# Designing a nanobody against ClpB

Target, the Clp protease ClpB from Gammaproteobacteria (possibly a single domain): MAGPVVDLDVSDLEPPEPLLRTLAALKQLPEGHYLRMIHRMKPHLLYEHLPDLGFLADTREGRDGRCEVYLWREGDAAAAQAASQASAGLPPWRE

Starting nanobody (VHH): QVQLVESGGGLVQPGRSLRLSCAASGYTLSNNFVAWYRQAPGKQRELVASIILKDSTIYADSVKGRFTISRDNGKNTVYLQMNSLKPEDTAVYYCNVVDKNYWGQGTQVTVSS

This is the structural model for those sequences.
């Protein structure tokens, strides 16, 4: 049975496609699930859209040096807990 | 079933304008993310423009300021207004419902002297 993660790797896409794909995935994100988005860099424009969509983010440095953004619906306690557990071993994204 | 039909392509001189239409049947476009992509011969398909939540828009840098995406929910249609066309805009243009990955058949745009 699949876990509560929806994976999205946009690291090979050129702007503005990573933003579009991420926003589309968030729109369809099931209750109790979080999105793990992999990108080459911190997706600064994404954060501007999150409040209007009702999402929260936790941005981490992945073990391979890529940016891992964990995203879940505000108020979705199960998704938030699962995202926190999945990200706990990773350092915050470097600036 | 779901159909997306692009129209409005053609052969035009540089500097002229075209308006592409993407009409949907079997699916309601309102509140969905709809995008225009294009593909020139020998190149990868690239995102041109998208209309997303609250009719906010996303554009590729190469078309920003020249192209405008819009939606008419009453006609279940999304448009791409293409002004100041350049030879490098020559491509097949595709309509895509991003949420569901539905694609149209494409419409050819050729910009040539």
């Amino acid at each position: 049975m699949a876990g509560p993660v929806v994976d999205l790797d946009v690291s090979d896409l050129e702007p503005p496609e990573p933003l579009l794909r991420t926003l589309a995935a968030l729109k369809q994100l099931p209750e109790g699930h979080y999105l793990r988005m992999i990108h080459r860099m911190k997706p600064h424009l994404l954060y501007e859209h999150l409040p209007d969509l009702g999402f929260l983010a936790d941005t981490r440095e992945g073990r391979d040096g890529r940016c891992e953004v964990y995203l879940w619906r505000e108020g979705d306690a199960a998704a938030a807990q699962a995202a926190s557990q999945a990200s706990a071993g990773l350092p915050p994204w470097r600036e | 079933q779901v159909q997306l039909v692009e129209s409005g392509g053609g052969l035009v001189q540089p500097g002229r304008s075209l308006r592409l239409s993407c009409a949907a049947s079997g699916y309601t476009l309102s509140n969905n993310f709809v995008a225009w992509y294009r593909q020139a011969p020998g190149k990868q398909r690239e995102l041109v423009a998208s209309i997303i939540l609250k009719d906010s828009t996303i554009y590729a840098d190469s078309v920003k300021g020249r192209f405008t995406i819009s939606r008419d929910n009453g006609k279940n249609t999304v448009y791409l207004q293409m002004n100041s066309l350049k030879p490098e805009d020559t491509a097949v243009y595709y309509c895509n419902v991003v949420d569901k990955n539905y694609w149209g058949q494409g419409t050819q745009v050729t910009v040539s002297s």

The target site is mostly helical. Nonpolar P16, L19, L20, L23, A24 and L53 are accompanied by charged or polar residues, including E17, K27, Q28, H49 and D52. The nanobody meets them with its three binding loops, CDR1 to CDR3, and framework residues Y37 and L47. Numbering is sequential along each chain and follows no antibody scheme.

All structures and outcomes here come from computation, not from measurement. Each variant is built on the running best, initially the starting design.

## CDR1, CDR2 and the helical face

Q: What does N31R+A35L+Y59L do to the starting design?

A: It is predicted to bind far worse. Binder N31 originally makes a backbone hydrogen bond with target K27, while A35 and Y59 only graze the target. The variant has no reliable modelled placement, so contacts cannot identify the cause, though arginine near a lysine could bring charge repulsion.

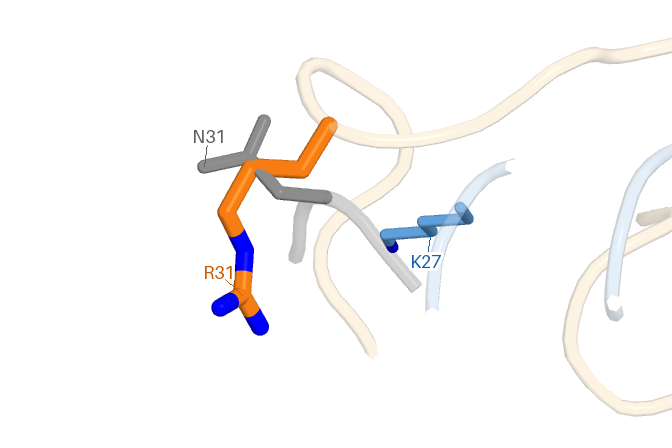
N31R is shown beside target K27, with the old side chain gray, the new one orange and the target blue. Only one of the repeated predictions is pictured each time, with dashes for its possible hydrogen bonds; some don't hold up in repeat predictions, and the text doesn't count them.

Q: How does L53I+I58L, an exchange of isomers in CDR2, fare?

A: The predicted effect is positive, and this becomes the running best. Binder position 53, which previously rested against target L53, now also reaches target L23 and H49. Position 58 keeps its contacts with target P16, L19 and L20, and binder K54 gains packing against target D52. Moving a branch point may improve the fit while preserving nonpolar character, but neither mutation is tested alone.

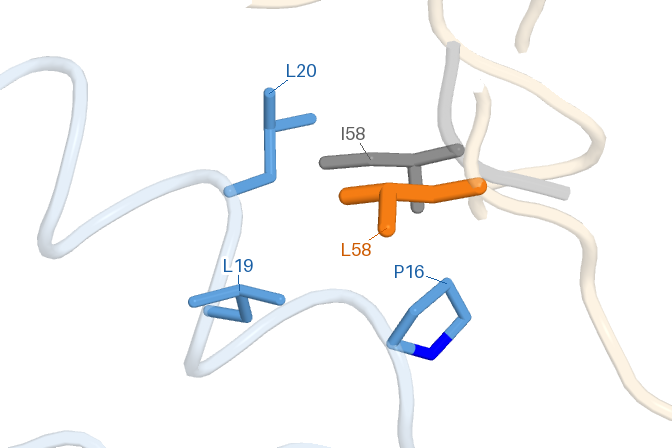
I58L is shown with target P16, L19 and L20.

Q: What follows from F33L+S56R+K100L, one mutation in each loop?

A: The combination is computed to be favorable and is carried forward. Binder L33 covers target L20, L23, A24 and K27, as phenylalanine did. Where S56 hardly reached target H49, R56 lies against it, hydrogen-bonds to it and forms a salt bridge with target D52. Position 100 stays at the fringe, while binder I52 and D99 gain packing on target L23 and K27, respectively. Arginine's reach and positive charge are a plausible, though unproven, source of the gain.

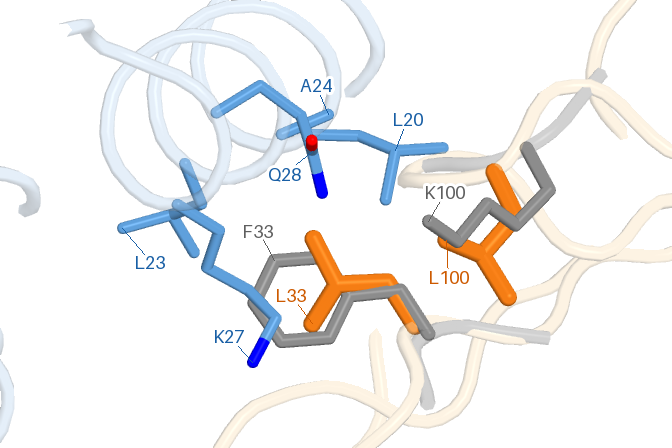
F33L and K100L are shown with target L20, L23, A24, K27 and Q28.

## Around target L20 and L23

Q: What happens with L33W+I52V+Y59I?

A: The predicted effect is strongly negative, and no dependable complex emerges. In the running best, binder L33 and I52 both lean on target L23, while Y59 is peripheral. Tryptophan may crowd this shared patch just as valine withdraws a carbon from it.

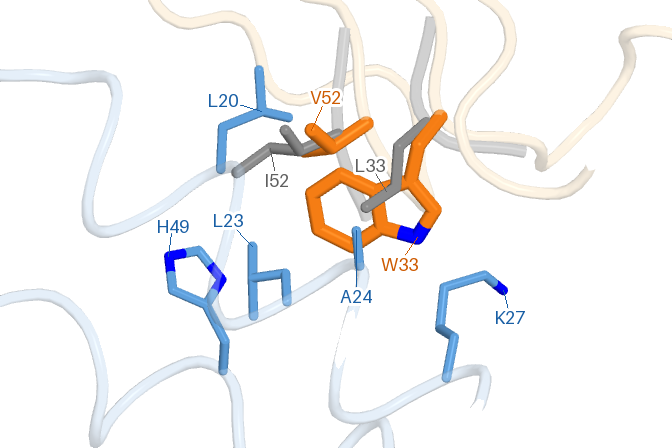
L33W and I52V are laid onto the earlier pose, near target L20, L23, A24, K27 and H49.

Q: How does L33A+L100N compare with the running best?

A: It is predicted to bind much worse. Alanine gives up leucine's broad coverage and only brushes target L20. Binder I52 loses target L23, and position 100 loses its faint contact with target Q28. A new hydrogen bond from binder N32 to target K27 does not compensate, probably because too much nonpolar packing is gone.

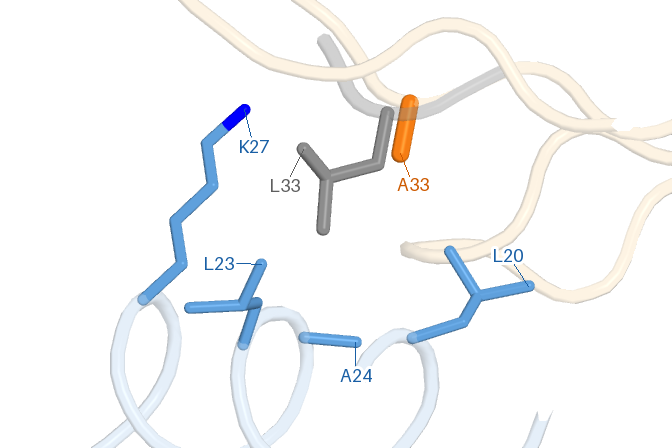
L33A is shown with target L20, L23, A24 and K27.

Q: What about S50D+Y59A+V98I, spanning CDR2 and CDR3?

A: This set is computed to be highly unfavorable, with no trustworthy docking arrangement. Binder S50 and V98 both sit against target L20 in the running best, whereas Y59 scarcely meets target P16. Burying aspartate's charge against a leucine is a likely cost, and the larger isoleucine may contribute.

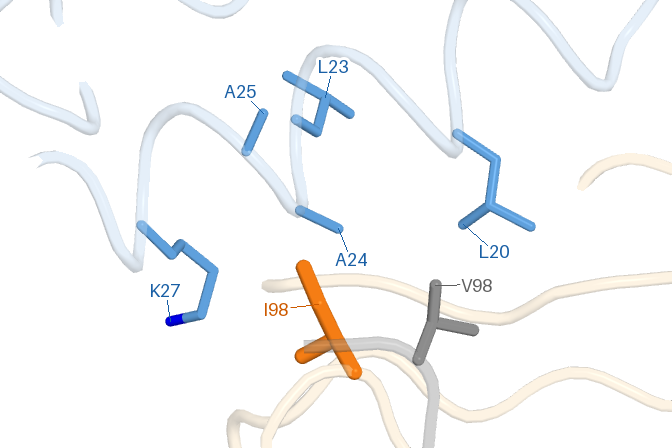
V98I is laid onto the earlier pose, near target L20, L23, A24, A25 and K27.

Q: What comes of L33V+L58F, which shrinks one side chain and enlarges another?

A: Predicted binding is far worse, and the nanobody shifts. V33 meets target L23 and H49 but leaves L20, A24 and K27. F58 keeps target P16 but trades L19 and L20 for P15 and L45. Despite new CDR2 contacts, the hydrogen bonds from binder N31 to target K27 and from binder Y37 to target E17 disappear. The two leucines may help hold the original alignment.

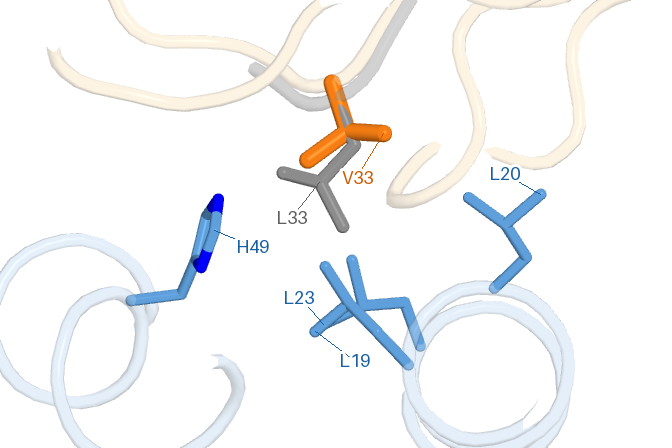
L33V is shown with target L19, L20, L23 and H49, the old binder laid onto the new pose.

## The polar rim and neighboring packing

Q: How does the design respond to L33R+L58P+D99G?

A: The predicted effect is sharply negative, and the binder's position becomes uncertain. The mutations remove two leucines from the target's nonpolar face, along with the carboxylate that pairs with target K27. Proline also restricts the backbone, while glycine loosens it. Any of these changes could be responsible.

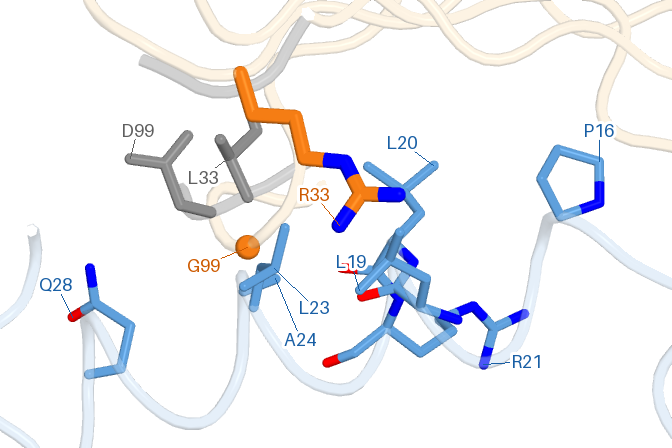
L33R and D99G are laid onto the earlier pose, with target residues including L20, L23, A24 and Q28.

Q: What is the effect of R56G+L100F?

A: It is computed to be very unfavorable. Glycine has no side chain to replace arginine's links to target H49 and D52. F100, like leucine before it, only skims target Q28, and binder D99 loses its packing against target K27. This supports a role for R56, although the second mutation prevents a clean attribution.

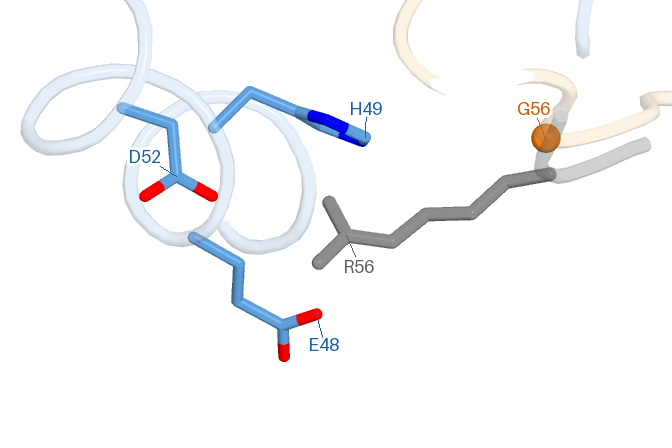
R56G is shown with target E48, H49 and D52.

Q: Where does I52V+L58F+L100W lead?

A: The variant is predicted to bind far worse and cannot be placed with confidence. It shortens binder I52, which meets target L23, and puts aromatic rings at position 58, over target P16, L19 and L20, and at peripheral position 100. Both variants containing L58F fare badly, suggesting that the ring fits poorly there.

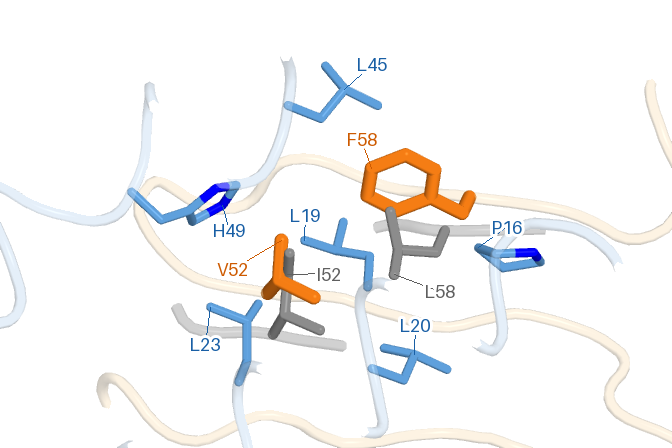
L58F and I52V are shown with target P16, L19, L20, L23, L45 and H49.

Q: What does L33F+A35S+I53P change?

A: Its predicted effect is large and negative. The restored F33 touches the same target residues as leucine, and position 35 remains marginal. P53, however, loses target H49 and L53. Binder I52 also leaves target L23, and binder K54 loses its salt bridge to target D52. Losses at three consecutive positions suggest that proline distorts CDR2.

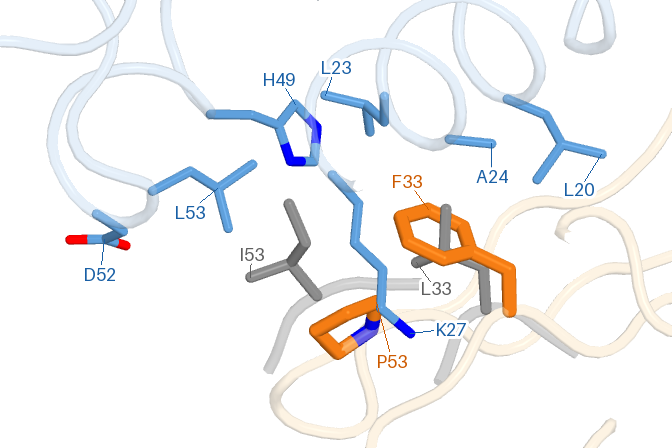
L33F and I53P are shown with target L20, L23, A24, K27, H49, D52 and L53.

Q: How does Y59R+D99E+L100K turn out?

A: It is predicted to bind better and becomes the running best. Binder E99 keeps aspartate's packing on target A24 and K27 and the salt bridge to K27. It also lies against target Q28, replacing a backbone hydrogen bond. R59 and K100 remain barely in reach of target P16 and Q28, respectively. Glutamate's extra carbon may suit this rim, and charged residues may suit the two peripheral sites, but the contributions cannot be separated.

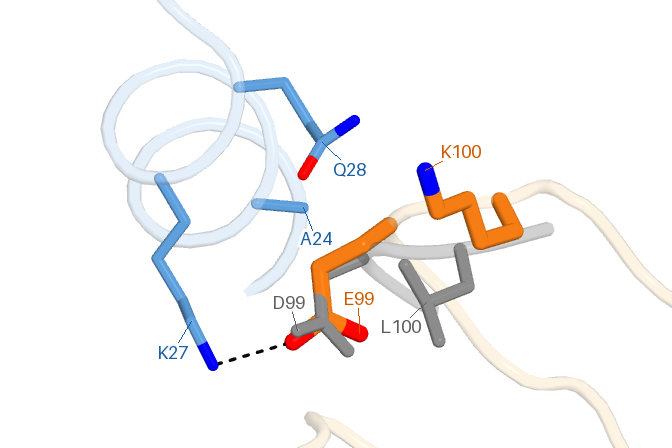
D99E and L100K are shown with target A24, K27 and Q28.

## CDR2 and the nonpolar center

Q: What results from I53V+R56Y+L58I, all within CDR2?

A: The trio is computed to be strongly unfavorable. Y56 retains a hydrogen bond to target H49 and packs against target D52 and L53, but a neutral ring cannot keep the salt bridge. Binder position 53 moves from target H49 and L53 to K27, and position 58 leaves target P16, L19 and L20 for H49. Binder S50 loses target L20 too, suggesting that the loop slides away from the nonpolar patch.

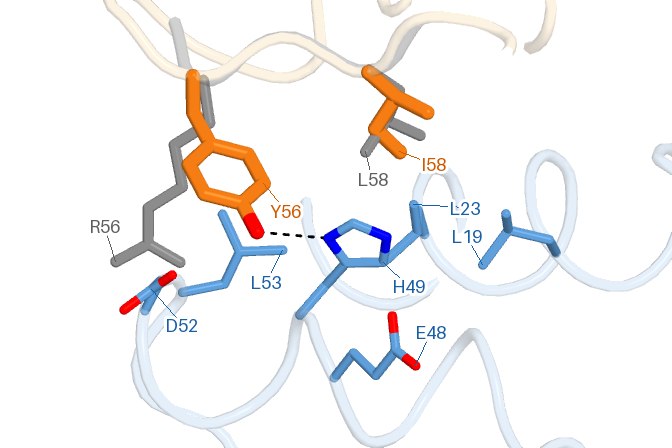
R56Y and L58I are shown with target L19, L23, E48, H49, D52 and L53, the old binder laid onto the new pose.

Q: How does the all-nonpolar set L33M+L58V+V98I perform?

A: Predicted binding is much worse. M33 loses target L20 and K27, V58 retains only target P16, and I98 keeps target L20 but loses A24. The salt bridge from binder K54 to target D52 also goes. Side-chain shape appears to matter even when hydrophobicity is preserved.

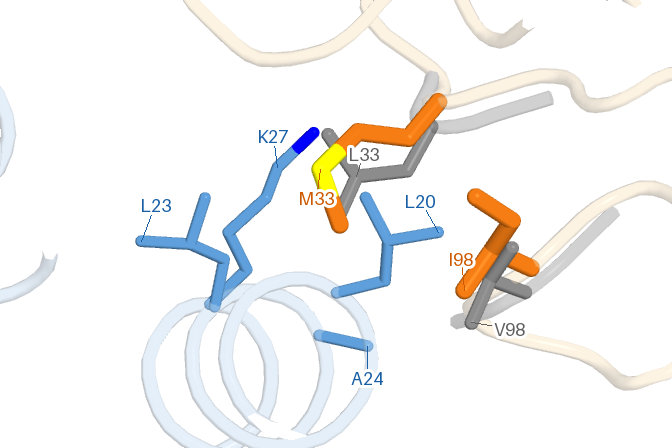
L33M and V98I are shown with target L20, L23, A24 and K27.

Q: What does L33P+I52T+K54G bring?

A: The predicted effect is heavily negative, leaving no convincing bound structure. Proline and polar threonine replace two side chains that cover target L23, while glycine removes a positive partner of target D52. Lost packing, lost charge pairing and altered loop shape are all possible causes.

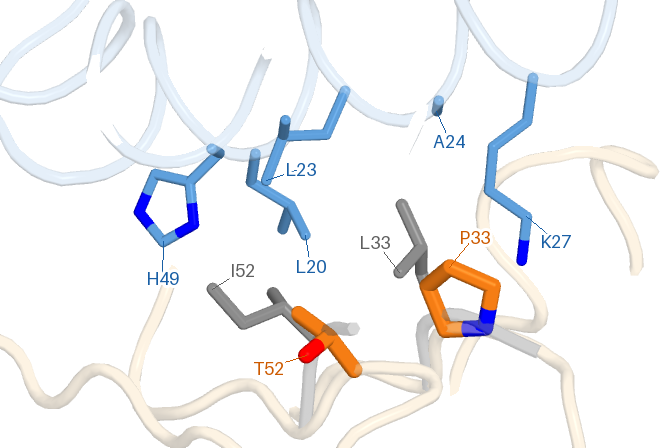
L33P and I52T are laid onto the earlier pose, near target L20, L23, A24, K27 and H49.

Q: What happens when I53R+V98F introduces two larger side chains?

A: The pair is computed to be highly unfavorable, and the binding geometry is unresolved. In the running best, binder I53 contacts target H49 and L53, and binder V98 contacts target L20 and A24. The first site may disfavor a charge, and the second may lack room for a ring.

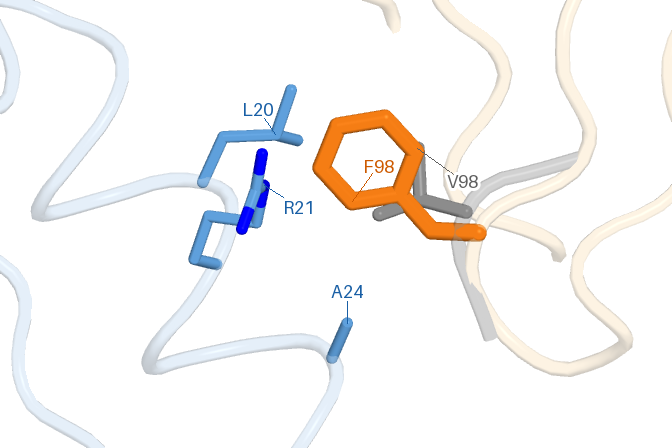
V98F is laid onto the earlier pose, near target L20, R21 and A24.

Q: How does I52L+I53F+V98I affect the design?

A: It is predicted to bind far worse. L52 still meets target L23, F53 keeps target L53 but exchanges H49 for K27, and I98 again loses target A24. Binder K54 gains a hydrogen bond to the backbone of target D52, yet binder L33 loses target L20 and K27, and binder L47 loses target E17. The added bulk may disturb neighboring packing.

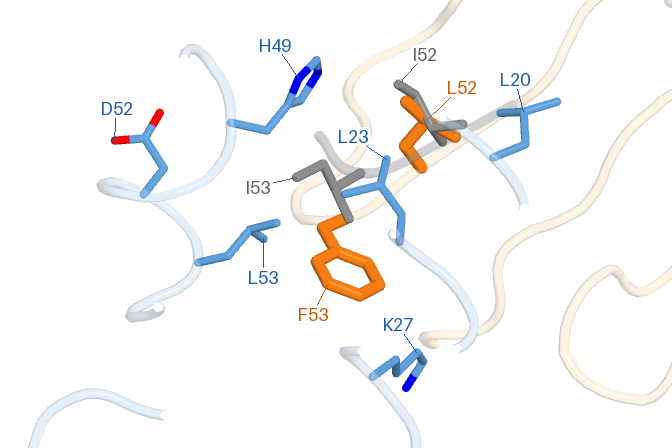
I53F and I52L are shown with target L20, L23, K27, H49, D52 and L53.

## The whole interface

The overall best carries F33L+L53I+S56R+I58L+Y59R+D99E, with position 100 back at its original lysine. It has a confidently modelled interface and is predicted to bind far better than the start.

Its sequence: QVQLVESGGGLVQPGRSLRLSCAASGYTLSNNLVAWYRQAPGKQRELVASIIIKDRTLRADSVKGRFTISRDNGKNTVYLQMNSLKPEDTAVYYCNVVEKNYWGQGTQVTVSS

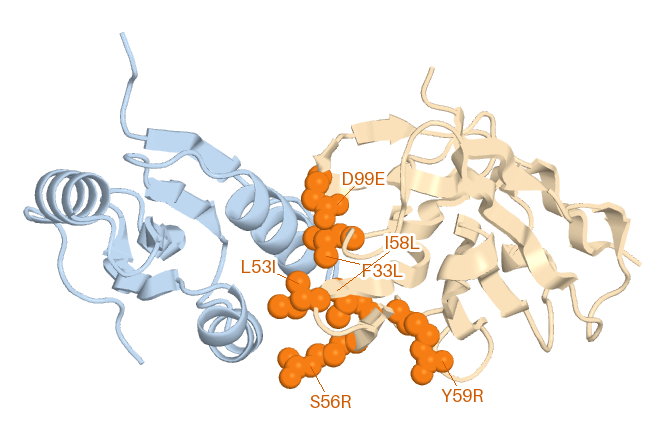
The final complex shows the target in pale blue and the binder in pale orange, with side chains that differ from the start as orange spheres.

The predictions favor medium-sized aliphatic side chains over the target's nonpolar face. Binder L33 covers target L20, L23 and A24, while I52 meets target L23 and I53 meets target H49 and L53. Binder L58 spans target P16, L19 and L20, and V98 fits against target L20 and A24. Binder L47 and the small, neutral S50 complete the cover of target L20.

Around that center, they favor complementary charges: binder K54 and R56 at target D52, and binder E99 at target K27. Hydrogen bonds join binder N31, Y37 and R56 to target K27, E17 and H49, respectively. Binder positions 59 and 100 make little contact and accept positive residues.

Because every variant combines mutations, advice on single positions remains an inference. The predictions argue against shrinking L33, adding bulk at 58 or 98, placing charge against the nonpolar face, removing the rim's salt bridges, and putting proline or glycine at contacting loop positions.